# Nanobody design against Schleiferilactobacillus YqgQ

Target, YqgQ: MPGDIKLRNLYDVQQLLEKFGILVHLGKRLWDIELMTIELEHVYTAGLLDAKIYVKARAVLRRERENELRQQPKNHESSEQQHGR

Starting nanobody, numbered sequentially along the chain: QVQLVESGGGLVQAGGSLRLSCAASGRIDSRYVMGWFRQAPGKEREFVAAIRWLGGYTYYADSVKGRFTISRDNAKNTVYLQMNSLKPEDTAVYYCAAHPLLSIRTLAAFYDYWGQGTQVTVSS

Here is the predicted structure of the unmutated complex.
């Protein structure tokens, strides 16, 4: 299936790992991203994944991790702290 | 080390049911995924079902979905495979497998620990 690999977001990387029989479902997005990063490297070091695809998928996971960390608790925690003033 | 012992295999007519058990001994903890594979003569081991010990998440091969149920008993360190509506094509040696991974794995190569296998024969 030439040209079929889409690696734009977390879901696409999840689908890539599922093609290797690896299902990541821990129930929290950040935990899933962290485990997917480990599993992606495992597939690559086992020689099952092309280096270009690995680099693209890793970049997606890195970006998604940064986005998740930026969005998560700062607005919520700041609101809670302002109430206690 | 982890040791796995299967039981419950046998001969059954098509449409019947069997329950397989896999008793685990040794160091099983919440990080383990346990699963069932099967192997018909001349074929490779095929994924059947898996359960992640932490949280009890289950996953099934399409060929058995709706007919087979994987479950666990934490107190007995045992995994079960309830097989209903059995078909002749379910005939195989069934193997219990385990590995200390958080992700569900559907390929046999990812599992380190294996039982001896138990024969299931479904007659037409």
């Amino acid at each position: 299936m030439p040209g079929d690999i889409k690696l734009r977001n977390l879901y696409d990387v999840q689908q890539l790992l599922e093609k290797f029989g690896i299902l990541v479902h821990l129930g929290k997005r950040l935990w899933d991203i962290e485990l997917m990063t480990i599993e992606l490297e495992h597939v690559y070091t086992a020689g099952l994944l092309d280096a270009k695809i690995y680099v693209k998928a890793r970049a997606v996971l890195r970006r998604e991790r940064e986005n998740e960390l930026r969005q998560q608790p700062k607005n919520h925690e700041s609101s809670e702290q302002q109430h206690g003033r | 080390q982890v040791q796995l012992v299967e039981s419950g295999g046998g001969l059954v007519q098509a449409g019947g049911s069997l329950r397989l058990s896999c008793a685990a001994s040794g160091r099983i903890d919440s990080r383990y995924v346990m699963g069932w594979f099967r192997q018909a003569p001349g074929k490779e081991r095929e994924f059947v079902a898996a359960i992640r010990w932490l949280g009890g998440y289950t996953y099934y091969a399409d060929s058995v979905k709706g007919r087979f149920t994987i479950s666990r008993d934490n107190a007995k360190n045992t995994v079960y495979l309830q097989m209903n509506s059995l078909k002749p094509e379910d005939t195989a040696v069934y193997y219990c497998a385990a590995h200390p991974l958080l992700s569900i794995r559907t390929l046999a190569a990812f599992y380190d620990y294996w039982g001896q296998g138990t024969q299931v024969t479904v007659s037409s």

All structures here are models of the target with its binder, and all binding outcomes are predicted from them rather than measured.

## The target's Leu23 and Leu26

Step 1 changes binder leucine 102 to isoleucine, in CDR3, where the leucine rests against target Leu26. The swap is predicted to be neutral, so the starting design remains the baseline. Ile102 keeps the Leu26 contact and also reaches target Leu35. The two isomers probably serve this hydrophobic patch about equally well.

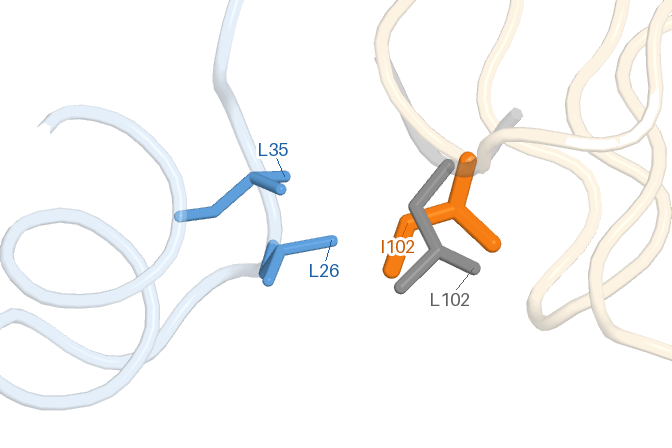
Leucine 102 to isoleucine beside target Leu26 and Leu35, with the old side chain in gray, the new one in orange and the target's residues in blue. The close-ups each come from a single predicted structure, whose polar contacts are dashed; the text counts only contacts that most of the models share.

Step 2 takes isoleucine 104 to lysine. This CDR3 residue lies against target Leu23, and their backbones share a hydrogen bond. The design ranks worse and is set aside. The model can no longer place the binder with confidence, so new contacts cannot be read, but a flexible, charged side chain is plausibly a poor partner for leucine.

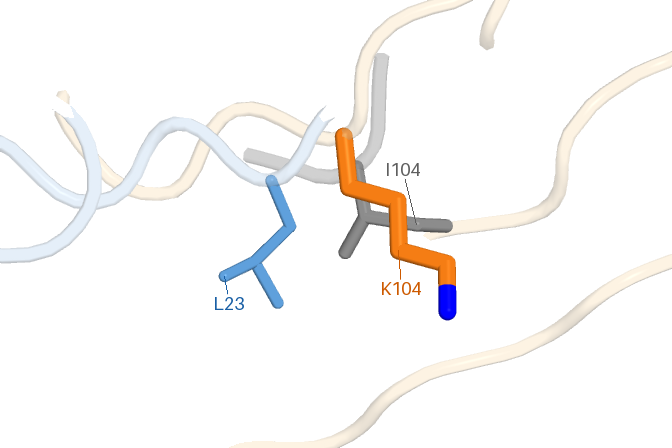
Isoleucine 104 to lysine, shown with target Leu23.

Step 3 combines tyrosine 59 to valine with threonine 106 to tryptophan. Tyr59, in CDR2, touches target Leu23, while Thr106, in CDR3, makes a backbone hydrogen bond with target Gly21. Together they are predicted to diminish binding, and neither is kept. No reliable binding arrangement emerges. Valine may be too short or tryptophan too bulky, but the effects cannot be separated.

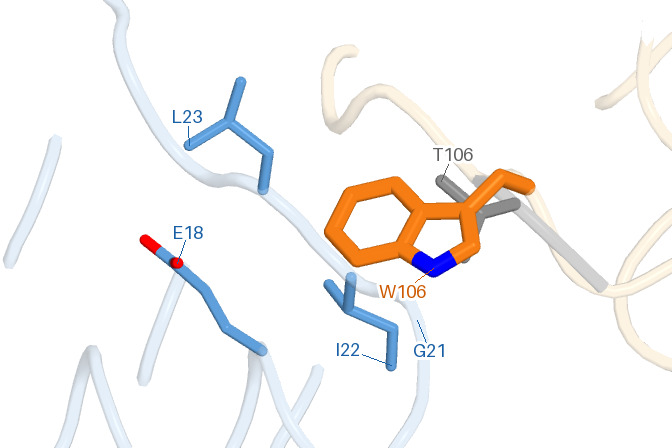
Threonine 106 to tryptophan, with target Glu18, Gly21, Ile22 and Leu23.

Step 4 returns to the binder's side-chain and backbone partner of target Leu23, changing isoleucine 104 to proline. It scores below the baseline and is dropped. Once more the binder's placement is uncertain. Proline has no amide hydrogen and restricts the backbone, which could disrupt the pairing with the target loop.

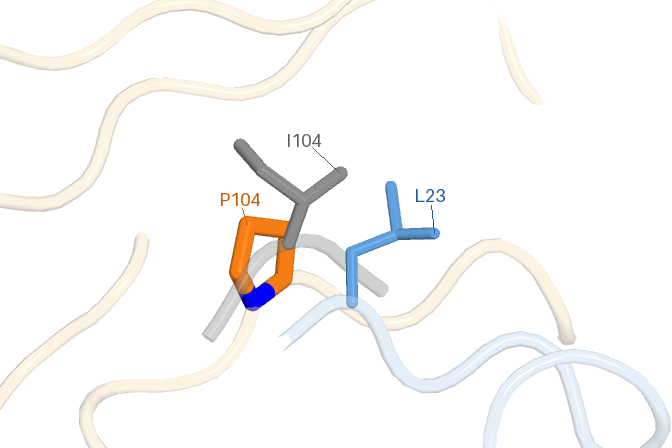
Isoleucine 104 to proline, next to target Leu23.

## The target's Glu39 and the binder's CDR2 tyrosines

Step 5 swaps arginine 105 to tyrosine in CDR3. The arginine contacts target Ile22 and forms a salt bridge with Glu39, on a target helix. The swap is predicted to boost binding and enters the baseline. Tyr105 retains the Ile22 contact, lies against Glu39 and hydrogen-bonds to it. A fairly rigid ring with a polar tip seems to suit this partly hydrophobic, partly acidic site better than a flexible positive charge.

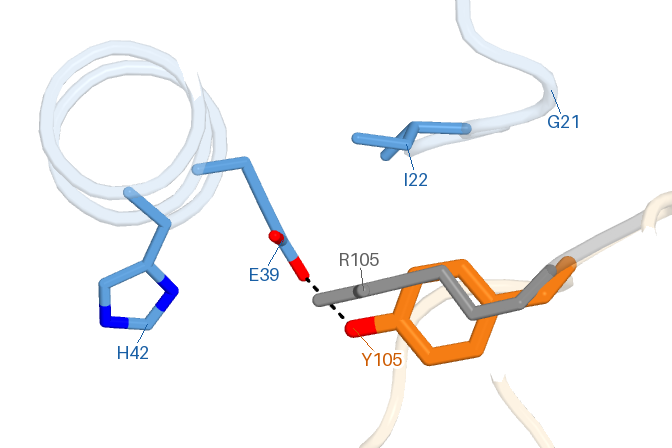
Arginine 105 to tyrosine among target Gly21, Ile22, Glu39 and His42.

Step 6 pairs tyrosine 57 to aspartate with leucine 102 to arginine. Tyr57, in CDR2, leans on target His25, and Leu102 on target Leu26. The design ranks far worse, leaving the baseline unchanged. Asp57 makes no lasting contact with the target. Arg102 still meets Leu26, but binder Arg52 no longer does. Losing the ring at His25 and bringing charge to a hydrophobic patch could both contribute.

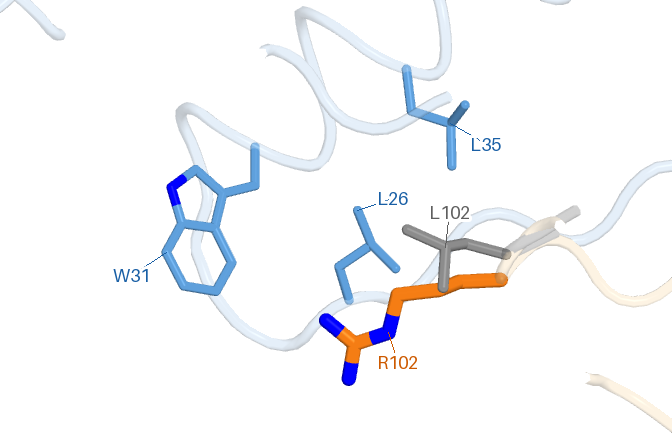
Leucine 102 to arginine, with target Leu26, Trp31 and Leu35.

Step 7 changes tyrosine 59 to phenylalanine and threonine 106 to valine, at the contacts with target Leu23 and the Gly21 backbone, respectively. The pair is predicted to be strongly deleterious and is discarded. Phe59 still touches Leu23, and Val106 keeps the backbone bond while adding contact with Gly21. Each swap removes a hydroxyl, but the contacts do not explain the drop.

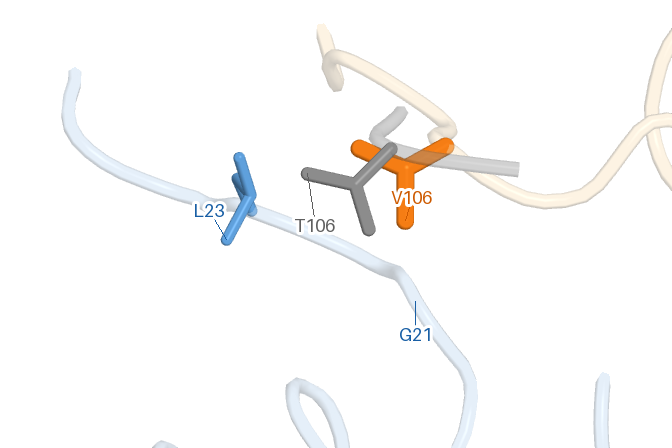
Threonine 106 to valine, near target Gly21 and Leu23.

Step 8 tests tyrosine 57 to leucine alone, replacing the ring that sits against target His25. It scores below the baseline and is not retained. Leu57 only grazes the histidine. Since aspartate also fails to hold this contact, the position likely benefits from the reach and flat face of an aromatic ring.

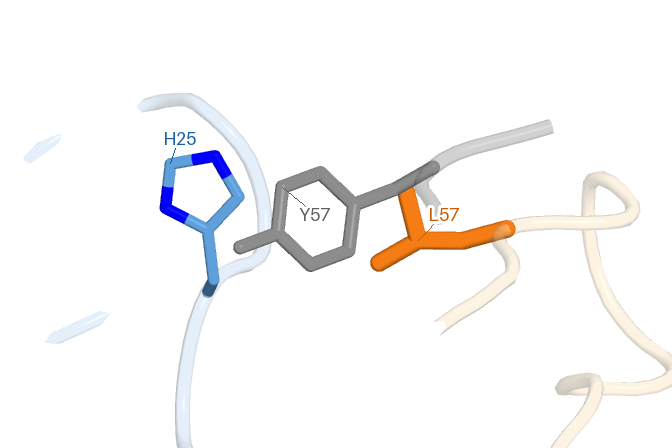
Tyrosine 57 to leucine, opposite target His25.

## CDR3 between the target's loop and helices

Step 9 changes phenylalanine 110 to tryptophan. In the current baseline, this CDR3 ring touches target Ile22. The design ranks far better and becomes the new baseline. Trp110 keeps Ile22, extends to target His42, Val43, Ala46 and Leu48, and hydrogen-bonds to the backbone of target Phe20. The larger indole appears to fill a mostly hydrophobic pocket, while its NH offers a donor that phenylalanine lacks.

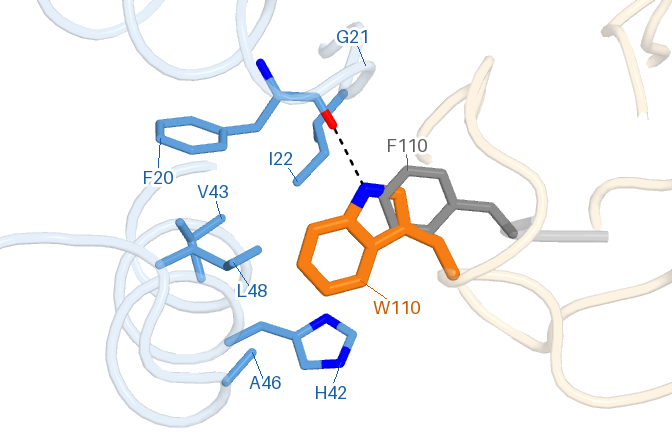
Phenylalanine 110 to tryptophan, with target Phe20, Gly21, Ile22, His42, Val43, Ala46 and Leu48.

Step 10 shortens leucine 102 to valine at the contact with target Leu26. This is predicted to diminish binding, so leucine stays. Val102 still reaches Leu26, although neighboring binder Ser103 stops packing against target Glu39. Given that isoleucine is tolerated, valine may simply be too small to cover the patch as well.

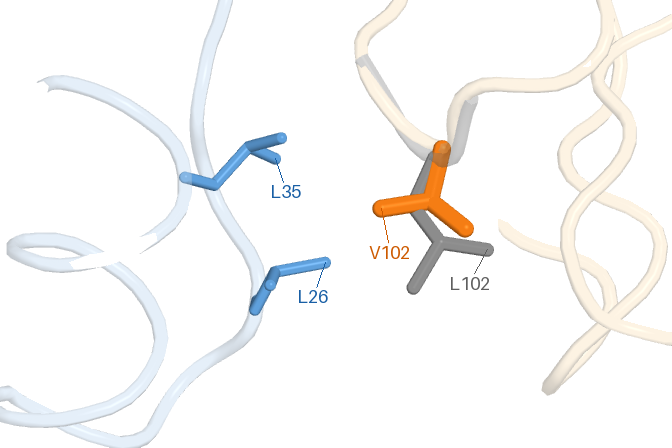
Leucine 102 to valine, beside target Leu26 and Leu35.

Step 11 takes leucine 107 to tyrosine, where CDR3 lies over target Phe20 and Gly21. The design ranks about level with the baseline, which keeps its leucine. Tyr107 preserves both contacts and adds a hydrogen bond to the backbone of target Lys19. That bond may do little more than replace one with water.

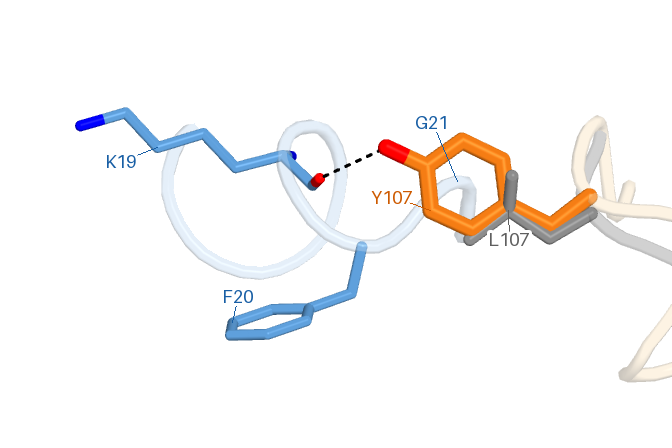
Leucine 107 to tyrosine, with target Lys19, Phe20 and Gly21.

Step 12 combines isoleucine 104 to tyrosine with tryptophan 110 to tyrosine. Ile104 pairs with target Leu23, and Trp110 occupies the pocket beside target Ile22. The result scores far below the baseline and is dropped. Tyr104 maintains both kinds of Leu23 contact. Tyr110 keeps Ile22 and the Phe20 backbone bond but loses His42, Val43, Ala46 and Leu48, and binder Leu107 loses Phe20. An underfilled pocket is a plausible cause, though Tyr104 may share responsibility.

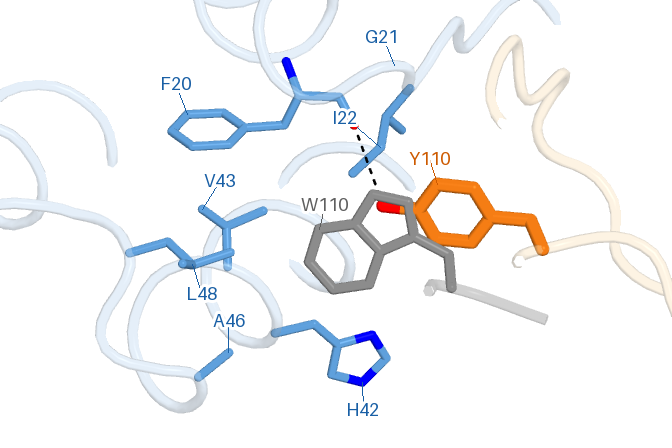
Tryptophan 110 to tyrosine, among target Phe20, Gly21, Ile22, His42, Val43, Ala46 and Leu48.

## The center of CDR3 and the interface rim

Step 13 reverts tyrosine 105 to arginine, removing the ring that contacts target Ile22 and hydrogen-bonds to Glu39. The reversion is predicted to be strongly deleterious, and tyrosine remains. Arg105 restores the salt bridge and still touches Ile22. Binder Thr106 gains contact with target Leu23, while Trp110 loses target His42. As in step 5, the ring's fit seems to be worth more than charge pairing.

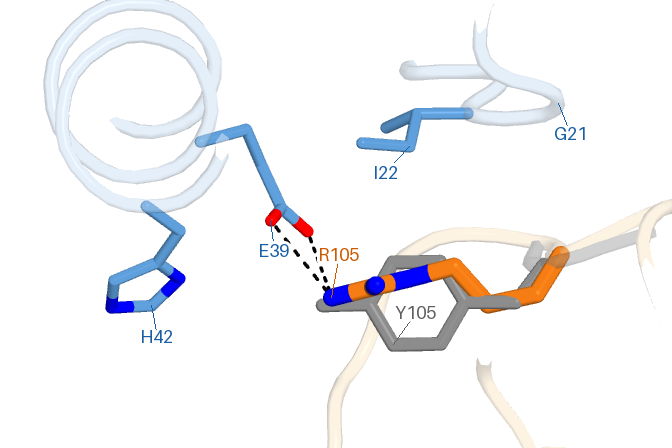
Tyrosine 105 to arginine, with target Gly21, Ile22, Glu39 and His42.

Step 14 makes threonine 106 to valine on its own, at the backbone bond with target Gly21. It is predicted to be neutral and is not adopted. Val106 preserves the bond and adds contact with Gly21, suggesting that the threonine hydroxyl is dispensable. This points toward the Tyr59 swap as the problem in step 7, although the baseline has changed since then.

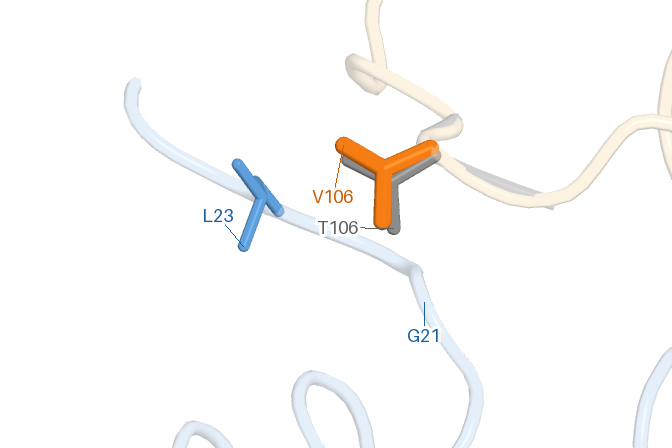
Threonine 106 to valine, drawn with target Gly21 and Leu23.

Step 15 joins leucine 102 to tyrosine with tyrosine 105 to isoleucine. Leu102 touches target Leu26, and Tyr105 spans target Ile22 and Glu39. The pair ranks worse, so the baseline holds. Tyr102 keeps Leu26, whereas Ile105 keeps Ile22 but loses Glu39. Elsewhere, binder Leu101 gains target Leu35, Thr106 gains target Leu23, and Trp110 loses target His42. Isoleucine's inability to hydrogen-bond with Glu39 may matter, but neither swap is isolated.

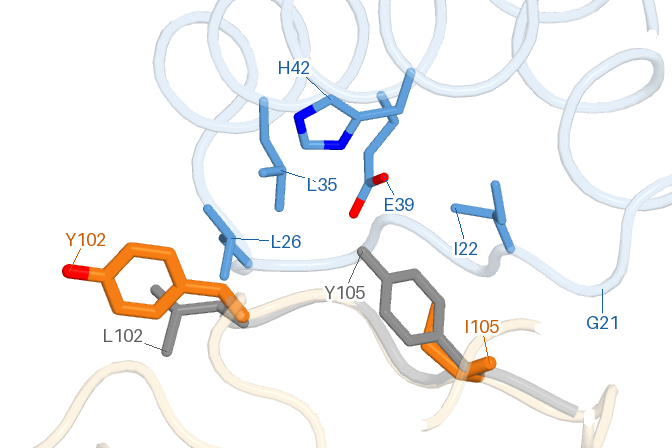
Tyrosine 105 to isoleucine and leucine 102 to tyrosine, with target Gly21, Ile22, Leu26, Leu35, Glu39 and His42.

Step 16 changes serine 30 to aspartate and tryptophan 110 to phenylalanine. Ser30, in CDR1, has no stable target contact, while Trp110 fills the pocket and bonds to the target's Phe20 backbone. Predicted binding diminishes sharply, and both swaps are discarded. Asp30 likewise makes no stable contact, and Phe110 retains only target Ile22. Because this undoes step 9, losing the indole is the likely main cause.

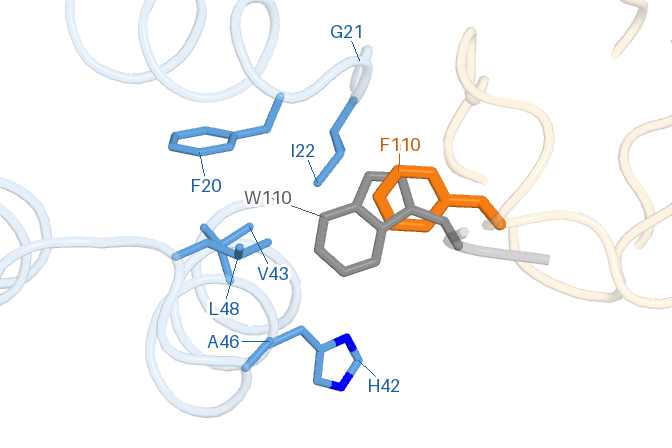
Tryptophan 110 to phenylalanine, with target Phe20, Gly21, Ile22, His42, Val43, Ala46 and Leu48.

Step 17 pairs glycine 56 to aspartate, in CDR2, with leucine 101 to alanine, in CDR3. Gly56 has no persistent target contact, and Leu101 only brushes target Glu39. The combination is predicted to be beneficial, and both swaps join the baseline. Neither new residue contacts the target steadily. Binder Ser103 also stops packing against Glu39, and Trp110 loses target His42. These contacts do not account for the gain, which cannot be assigned to either swap alone.

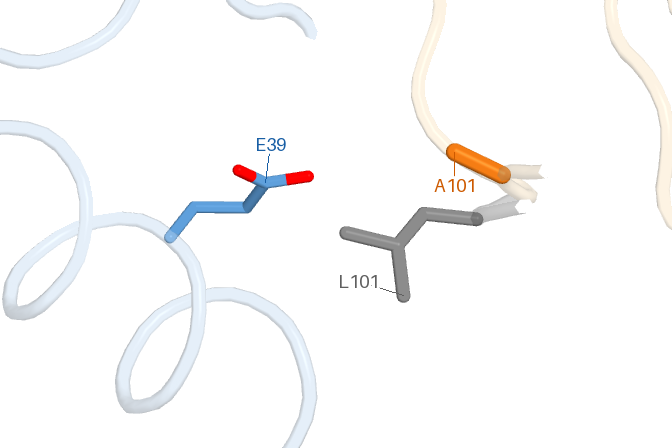
Leucine 101 to alanine, shown with target Glu39.

## The whole interface

The best design overall carries Asp56, Ala101, Tyr105 and Trp110. It ranks far better than the start, and its interface is modeled with confidence.

Final nanobody: QVQLVESGGGLVQAGGSLRLSCAASGRIDSRYVMGWFRQAPGKEREFVAAIRWLGDYTYYADSVKGRFTISRDNAKNTVYLQMNSLKPEDTAVYYCAAHPALSIYTLAAWYDYWGQGTQVTVSS

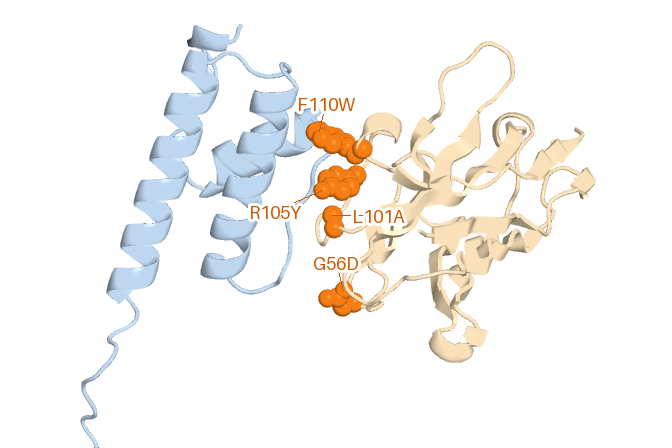
The whole final complex, with the target in pale blue, the binder in pale orange and the side chains that differ from the start as orange spheres.

The predictions favor a binder whose CDR3 follows the target's loop, with backbone hydrogen bonds from Ile104 to target Leu23 and from Thr106 to target Gly21. Aromatic side chains anchor this arrangement. Tryptophan is preferred at 110, where it contacts target Ile22, Val43 and Leu48 and bonds to the Phe20 backbone. Tyrosine is preferred at 105, where it covers Ile22 and joins binder Ser103 in hydrogen-bonding to target Glu39.

Around these anchors, the models favor isoleucine at 104 and either leucine or isoleucine at 102, against target Leu26. Position 106 accepts threonine or valine, and 107 accepts leucine or tyrosine. In CDR2, they favor Tyr57 against target His25 and, less certainly, Tyr59 against target Leu23. Binder Arg52 bonds to the His25 backbone but is never varied. Asp56 and Ala101 are supported only as a pair.

The predictions argue against lysine or proline at 104, a smaller ring at 110, valine at 102 and leucine at 57. They also disfavor arginine at 105, despite its salt bridge to the target's Glu39.